Designing a minibinder for a Brachyspira leucine-rich repeat protein

Target, a leucine-rich repeat protein from Brachyspira (possibly a single domain): MTTIGDSAFGYCRKLTTITIPANVISIGDLVFSTCESLTSITFLSANPPSINGDNTFKGTILKTIYVPTGASAAYQSLKGKHGISADVVITEM

Starting binder: GIYIEFKYNFPLFRAVARYDEDDDSFEISIFDKNSGEEITSKLILDESDDAHESLAAIFSLYESSFPDEAKAELEEVKGFLEGALHEILKARQ

Backbone model:
């Protein structure tokens, strides 16, 4: 599967971290909406998935996005979009 | 901290569930022996009943992210991790 459907983790208030497998190429709207404990997410793909919603990360406390070595430039475009703070830190693994 | 660990070595995956009493956290790890990819997720358990819902959402993502030939074993992995969560919830009460 290459898509995480809309609202898949909506209201998972206890989720603090999650890894997104490398074969995920698309993430829908509201997927992590109100994951109010989510502080970090890891993307295993060097290429960011398309994020198809303005509110995918609405309500999170996301502070860090972990990405593969060499991928941080590609992921910079997520800052300040989709409910992600512009201040989020992109960290290479 | 004091922790409880459940670990099982499946033909295609190695699965681990851990409970850390110090932060009341439940963490799963699934290692894909074919790709070398490891995926992890962490939940804080607290007084809420929605840990099973969060785990179900995580499984839906991980189950959908792997090739069809791995899906039967991922169902066994799911059963193992759900059983571990059940035992941890019983033990921490």
């Amino acid at each position: 599967m290459t898509t995480i459907g809309d609202s898949a983790f909506g209201y998972c208030r206890k989720l603090t971290t999650i890894t997104i497998p490398a074969n995920v190429i698309s993430i829908g709207d509201l997927v992590f909406s109100t994951c109010e404990s989510l502080t970090s997410i890891t993307f295993l793909s060097a290429n960011p998935p398309s994020i198809n919603g303005d509110n995918t990360f609405k309500g999170t406390i996301l502070k860090t996005i972990y990405v593969p070595t060499g991928a941080s430039a590609a992921y910079q475009s997520l800052k300040g979009k989709h409910g992600i703070s512009a201040d989020v830190v992109i960290t290479e693994m | 901290g004091i922790y409880i660990e459940f670990k099982y070595n499946f033909p295609l995956f190695r699965a681990v569930a851990r409970y850390d009493e110090d932060d009341d956290s439940f963490e799963i790890s699934i290692f894909d022996k074919n790709s070398g990819e490891e995926i992890t997720s962490k939940l804080i358990l607290d007084e809420s009943d929605d840990a099973h819902e969060s785990l179900a959402a995580i499984f839906s993502l991980y189950e959908s992210s792997f090739p069809d030939e791995a899906k039967a074993e991922l169902e066994e992995v799911k059963g193992f991790l759900e059983g571990a969560l059940h035992e941890i919830l019983k033990a921490r009460q």

Every structure here is a model, so read each effect on binding as a prediction, not a measurement.

1. Q: What does S41A, on the binder's fourth strand, do to the starting design? A: It makes the design far more likely to bind, by the model. Serine and alanine both rest against target I18, so the contact is unchanged, but shedding a hydroxyl probably suits that hydrophobic neighbor. This variant becomes the incumbent, the best design so far.

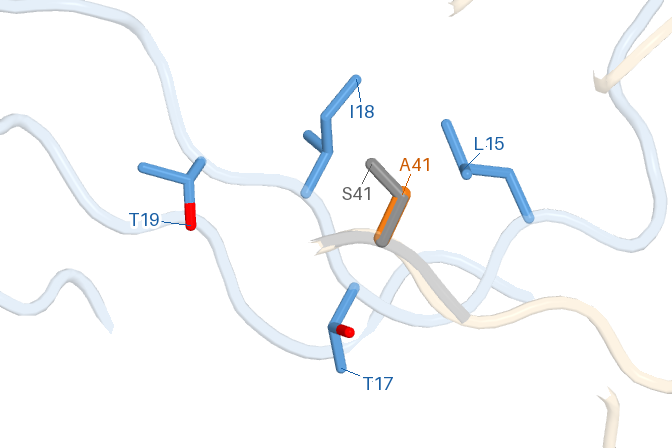
S41A near target L15, T17, I18 and T19, with the old side chain gray, the new one orange and target residues blue. Only one of the repeated predictions is pictured each time, with dashes for its possible hydrogen bonds; the description keeps to bonds found in a majority of the models.

2. Q: How does the same strand take A41G with K42H? A: The pair is computed to be strongly unfavorable, and the incumbent stays. The binder's A41 touches target I18, and its K42 forms backbone hydrogen bonds with target T16 and T17, but the variant has no reliable placement. Glycine may loosen the strand and uncover I18, although histidine could share the blame.

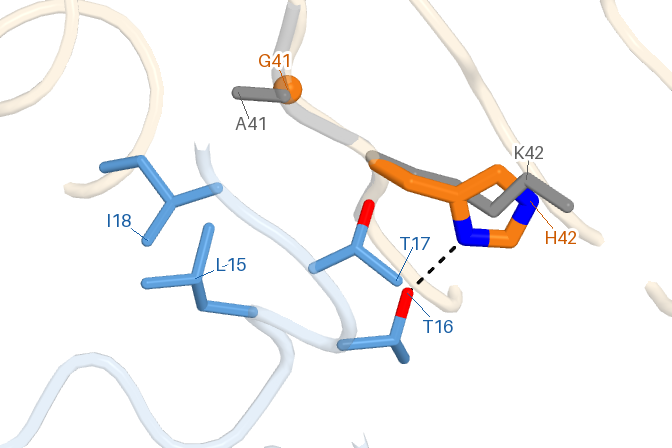
A41G and K42H beside target L15, T16, T17 and I18.

3. Q: What comes of L43M, further along that strand? A: Binding is more likely, by the model, and M43 joins the incumbent. Leucine lies against target L15, whereas methionine only grazes target K14, L15 and T16. These lighter contacts do not explain the gain, though a flexible hydrophobic chain may fit more easily.

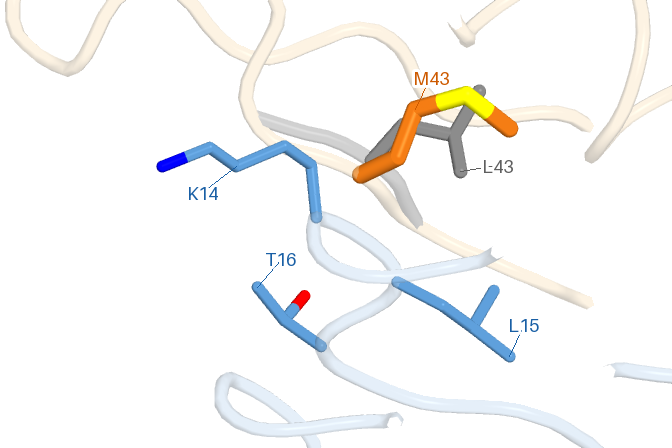
L43M with target K14, L15 and T16.

4. Q: What about E38Y on the fourth strand with I58V on the first helix? A: This variant is less likely to bind, by the model, and is dropped. Before and after, binder position 38 skims target T19 and L44, and position 58 skims target F9, L15 and I18. Binder E37 loses its hydrogen bond to the backbone of target A22, which may contribute, but neither mutation can be singled out.

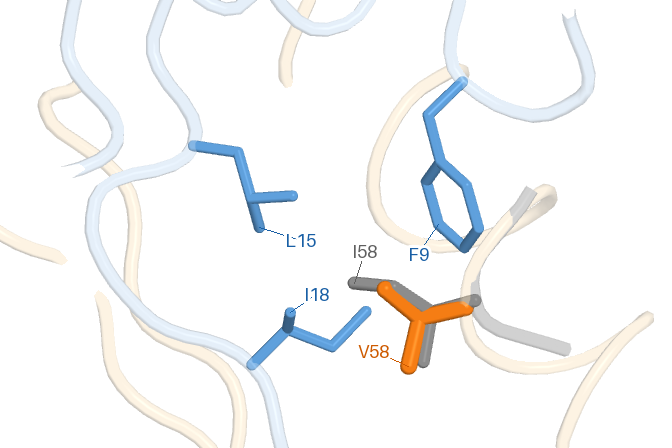
I58V near target F9, L15 and I18.

5. Q: How does S65G in the first helix fare? A: It is computed to be highly unfavorable and is not kept. Serine sits against target P21 and hydrogen-bonds to target N23; with glycine, the model finds no convincing arrangement of the complex. Losing the hydroxyl and making the helix more flexible could both matter.

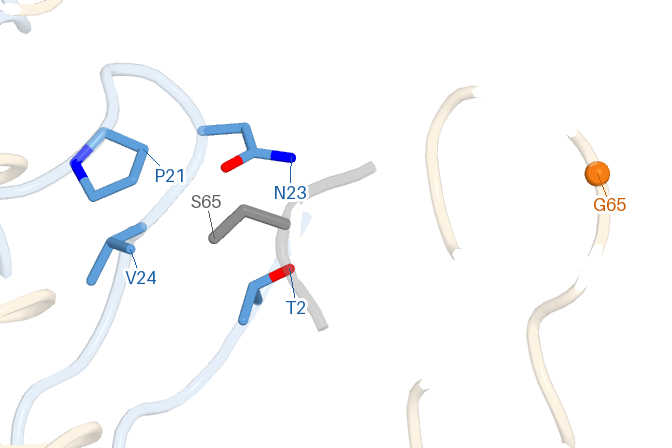
S65G laid onto the incumbent's pose, with target T2, P21, N23 and V24.

6. Q: What follows from E38S on the fourth strand plus A84S on the second helix? A: The computed effect is neutral, so the incumbent stands. Serine at 38 brushes target T19 and L44 just as glutamate does, and binder position 84 has no lasting target contact in either form. Both seem peripheral to binding.

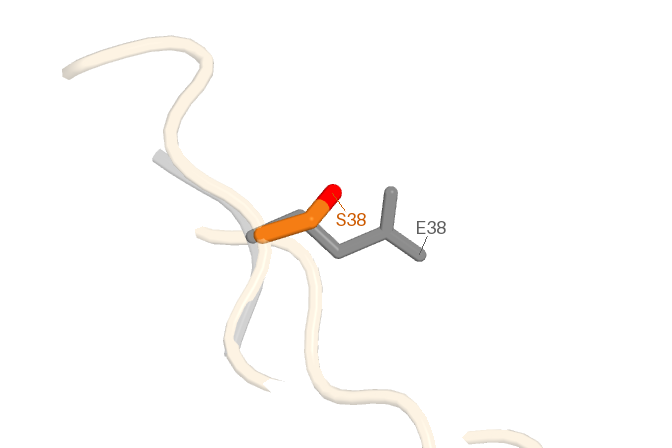
E38S, with no target residue near enough to draw.

7. Q: What happens with I39M on the fourth strand and Y62W on the first helix? A: Together they are computed to be favorable, and both enter the incumbent. Methionine keeps isoleucine's contacts with target T19 and P21 and also reaches target L44. Tryptophan covers P21 as tyrosine does, while adding a hydrogen bond to the T19 backbone, and binder I58 settles against target L15. The broader hydrophobic coverage may outweigh hydrogen bonds lost from binder E37, T40 and S64 to target A22, T19 and T2, respectively. The credit belongs to the pair.

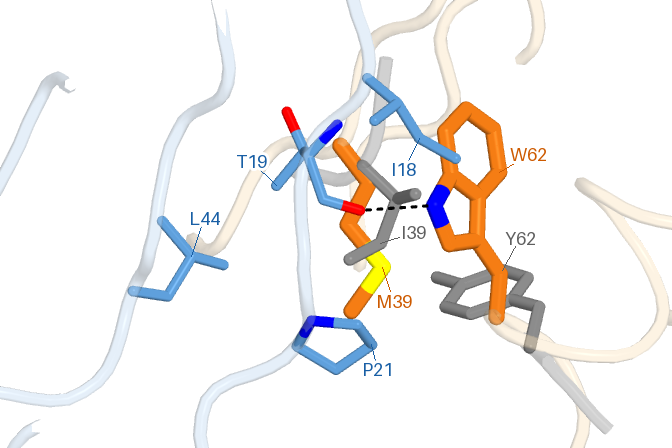
I39M and Y62W with target I18, T19, P21 and L44.

8. Q: What is the effect of M43T with S48V, in the loop after the fourth strand? A: The design becomes much less likely to bind, by the model, and both are discarded. Threonine presses more closely on target K14 and L15 than methionine does, but valine gives up serine's contact with K14, and binder M39 leaves target L44. New contacts from binder T40, D50 and S65 to target T19, K14 and N23, respectively, evidently do not compensate. The size of the drop is hard to explain from these shifts.

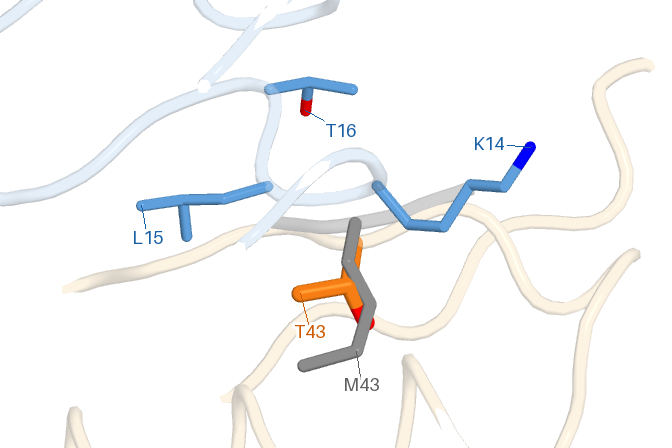
M43T beside target K14, L15 and T16.

9. Q: Does S54T in the first helix change anything? A: By the model, binding is about as likely as before, and S54 remains. Threonine preserves serine's contact with target C12 and adds target L15. There appears to be room for its extra methyl group, but little reward.

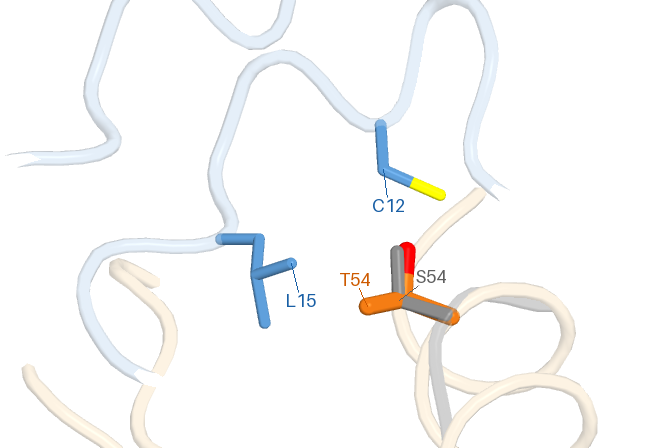
S54T with target C12 and L15.

10. Q: Where does L61N, in the same helix, leave the design? A: Far less likely to bind, by the model, so leucine stays. It nestles against target I4, F9 and P21, while the asparagine variant cannot be docked with confidence. A polar amide is probably a poor match for this hydrophobic patch, where it would shed water without finding good hydrogen-bond partners.

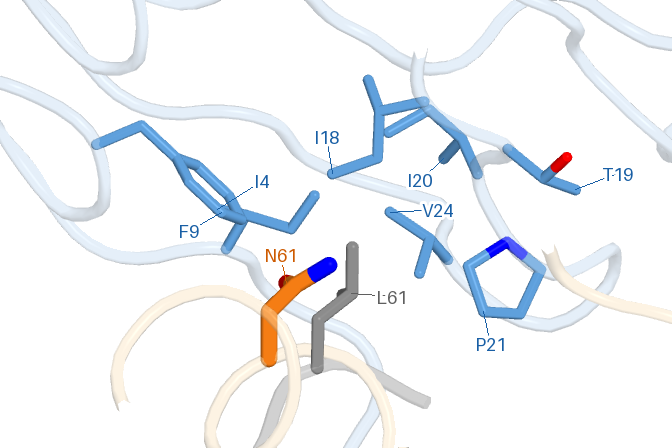
L61N among target I4, F9, I18, T19, I20, P21 and V24.

11. Q: How does M43K compare with the incumbent? A: The mutation is computed to be unfavorable and is set aside. In place of methionine's light touch on target K14, L15 and T16, lysine leans on K14 alone. Bringing two positive charges together may be the cost.

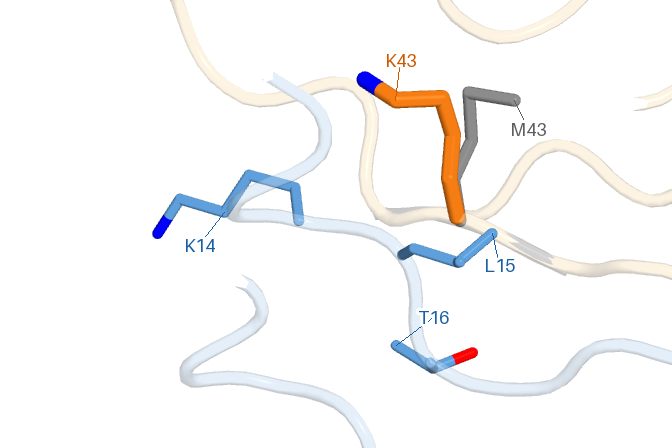
M43K near target K14, L15 and T16.

12. Q: What does the model make of I58T in the first helix? A: It is computed to be roughly neutral, and the incumbent keeps I58. Isoleucine contacts target L15, while threonine contacts target I18 instead. Trading one hydrophobic neighbor for another may be why a smaller, more polar residue is tolerated.

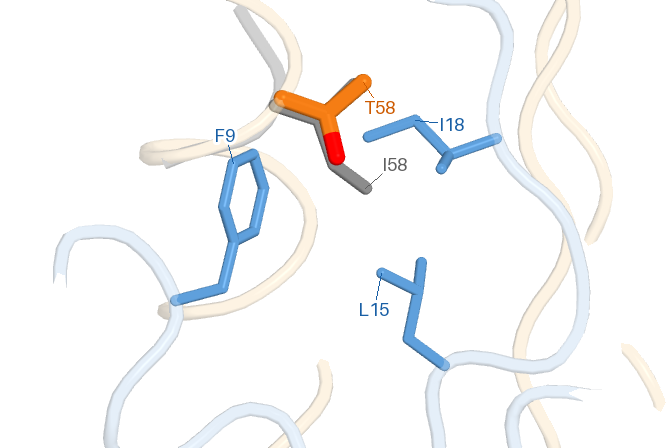
I58T with target F9, L15 and I18.

13. Q: And K42Y on the fourth strand together with L61I? A: Binding is far less likely, by the model, and neither is retained. In the incumbent, K42 pairs with target T16 and T17 and lies against T17, and L61 meets target I4, F9 and P21. The variant's position on the target is uncertain. Isoleucine branches nearer the backbone and may fit the patch badly, but the bulky tyrosine could also be responsible.

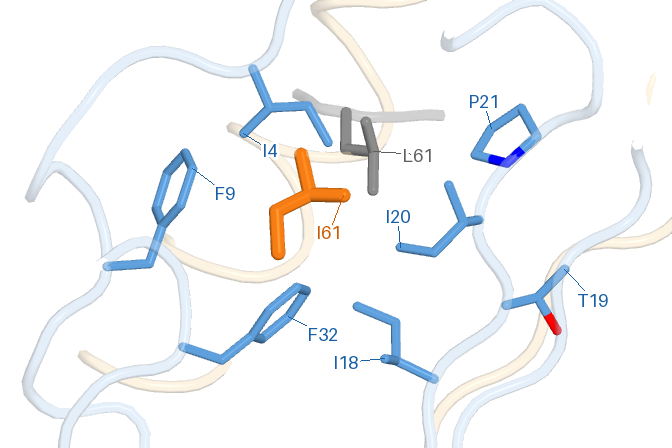
L61I among target I4, F9, I18, T19, I20, P21 and F32.

14. Q: What results from D46S in the loop and A57S in the first helix? A: The combination is computed to be unfavorable, leaving the incumbent in place. Aspartate forms a salt bridge with target K14, which serine scarcely reaches. At binder position 57, serine still meets target F9, but brings a hydroxyl to its nonpolar ring. The lost charge pair is a plausible cause, though it is not tested alone.

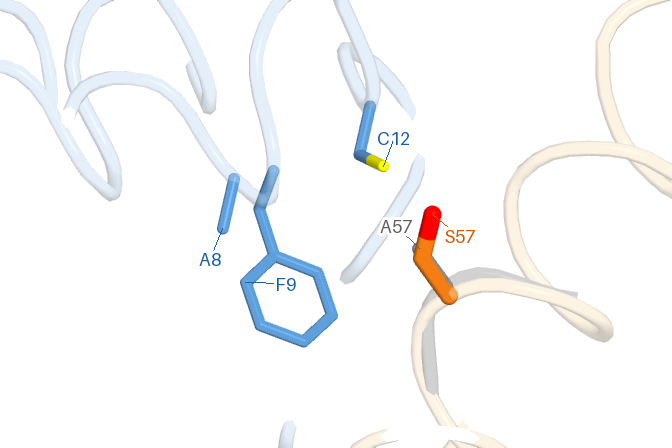
A57S beside target A8, F9 and C12.

15. Q: How do A41R and A57M work out? A: They are computed to be severely unfavorable and are not carried forward. The binder's two alanines sit against target I18 and F9, respectively, and replacing them leaves no dependable model of the complex. Either long side chain might crowd the interface, and arginine also puts a charge by hydrophobic I18.

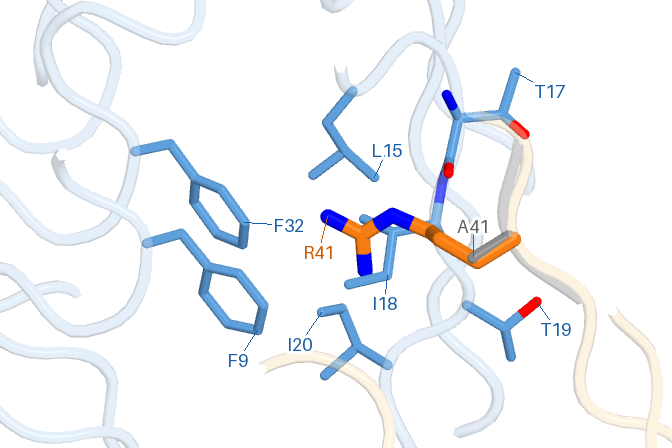
A41R laid onto the incumbent's pose, with target F9, L15, T17, I18, T19, I20 and F32.

16. Q: What about E37T on the fourth strand with E53R on the first helix? A: This variant is more likely to bind, by the model, and becomes the incumbent. Binder position 37 goes from grazing target A22 and L44 to grazing only L44, while position 53 extends its faint contact from target Y11 to G10 and C12 as well. Such marginal contacts explain little. The pair makes the binder less negative, but whether that helps, and which mutation matters, is unresolved.

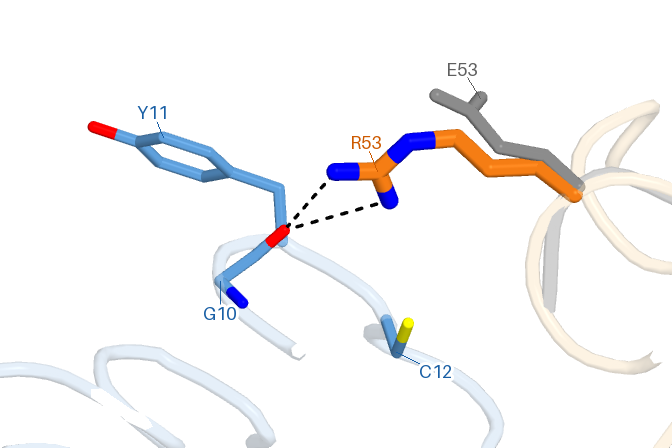
E53R near target G10, Y11 and C12.

17. Q: What does S60D in the first helix bring? A: The chance of binding is essentially unchanged, by the model, so S60 stays. Serine has no consistent target contact, and aspartate only just reaches target M1. Binder S64 gains a hydrogen bond to the M1 backbone, perhaps worth little at an exposed chain end.

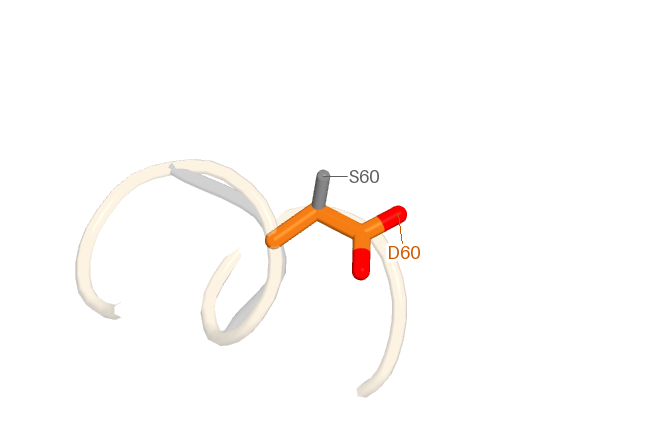
S60D, with no target residue within drawing range.

18. Q: How does the first helix take A57K with L61W? A: The result is computed to be very unfavorable, and the incumbent holds. Lysine loses alanine's contact with target F9. Tryptophan keeps target I4 but exchanges F9 and P21 for I18 and F32. Binder T37 and I58 gain contacts with target L44 and I18, respectively, while binder S48 leaves target K14. The larger residues seem to rearrange the interface at the expense of covering F9, though their effects cannot be separated.

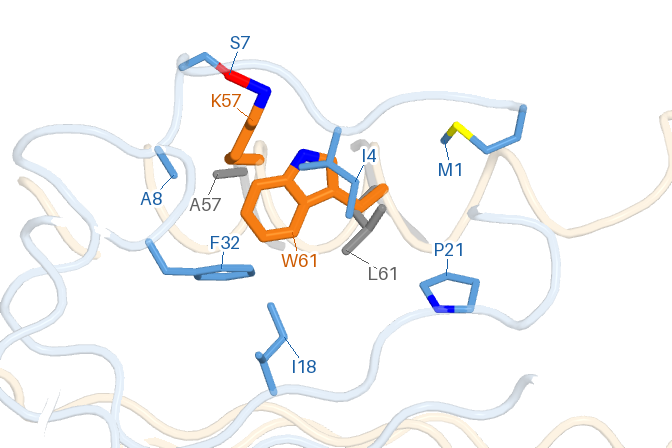
L61W and A57K with target M1, I4, S7, A8, I18, P21 and F32.

The best design carries E37T, I39M, S41A, L43M, E53R and Y62W. By the model, it is far more likely to bind than the starting design, and its interface is predicted with confidence.

Final binder: GIYIEFKYNFPLFRAVARYDEDDDSFEISIFDKNSGTEMTAKMILDESDDAHRSLAAIFSLWESSFPDEAKAELEEVKGFLEGALHEILKARQ

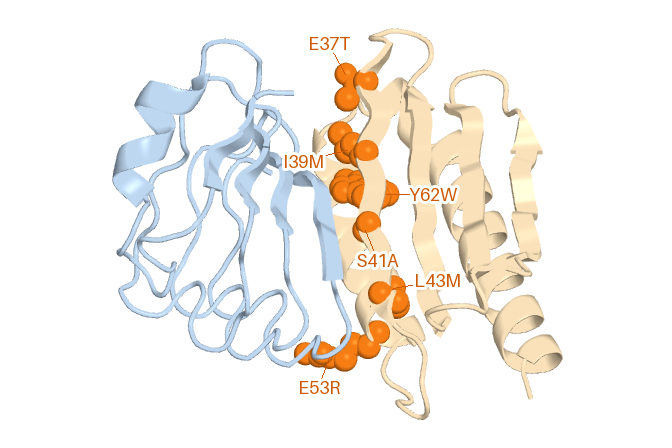
The final complex, with the target pale blue, the binder pale orange and side chains that differ from the start as orange spheres.

For this target, the predictions favor a binder strand that pairs with the stretch from target K14 to T19, through the backbones of binder T40, K42 and I44. That strand does best with a small nonpolar residue at 41 against target I18, and with methionine at 43 over leucine or lysine. In the following loop, acidic D46 and small, polar S48 are worth keeping beside target K14.

On the binder's first helix, the predictions favor leucine at 61 against target I4, F9 and P21, alanine at 57 against F9, and serine at 65 by P21. Binder M39 and W62, favored as a pair, cover target T19 and P21. T37 and R53 also help as a pair, for unclear reasons, while binder positions 54, 58 and 60 tolerate the single mutations tried.

The clearest things to avoid, by the model, are asparagine at binder position 61, glycine at 65 and a positive charge at 43. Long side chains at 41 or 57, reshaping 61 and removing the acid at 46 also look risky, although that evidence comes only from paired mutations.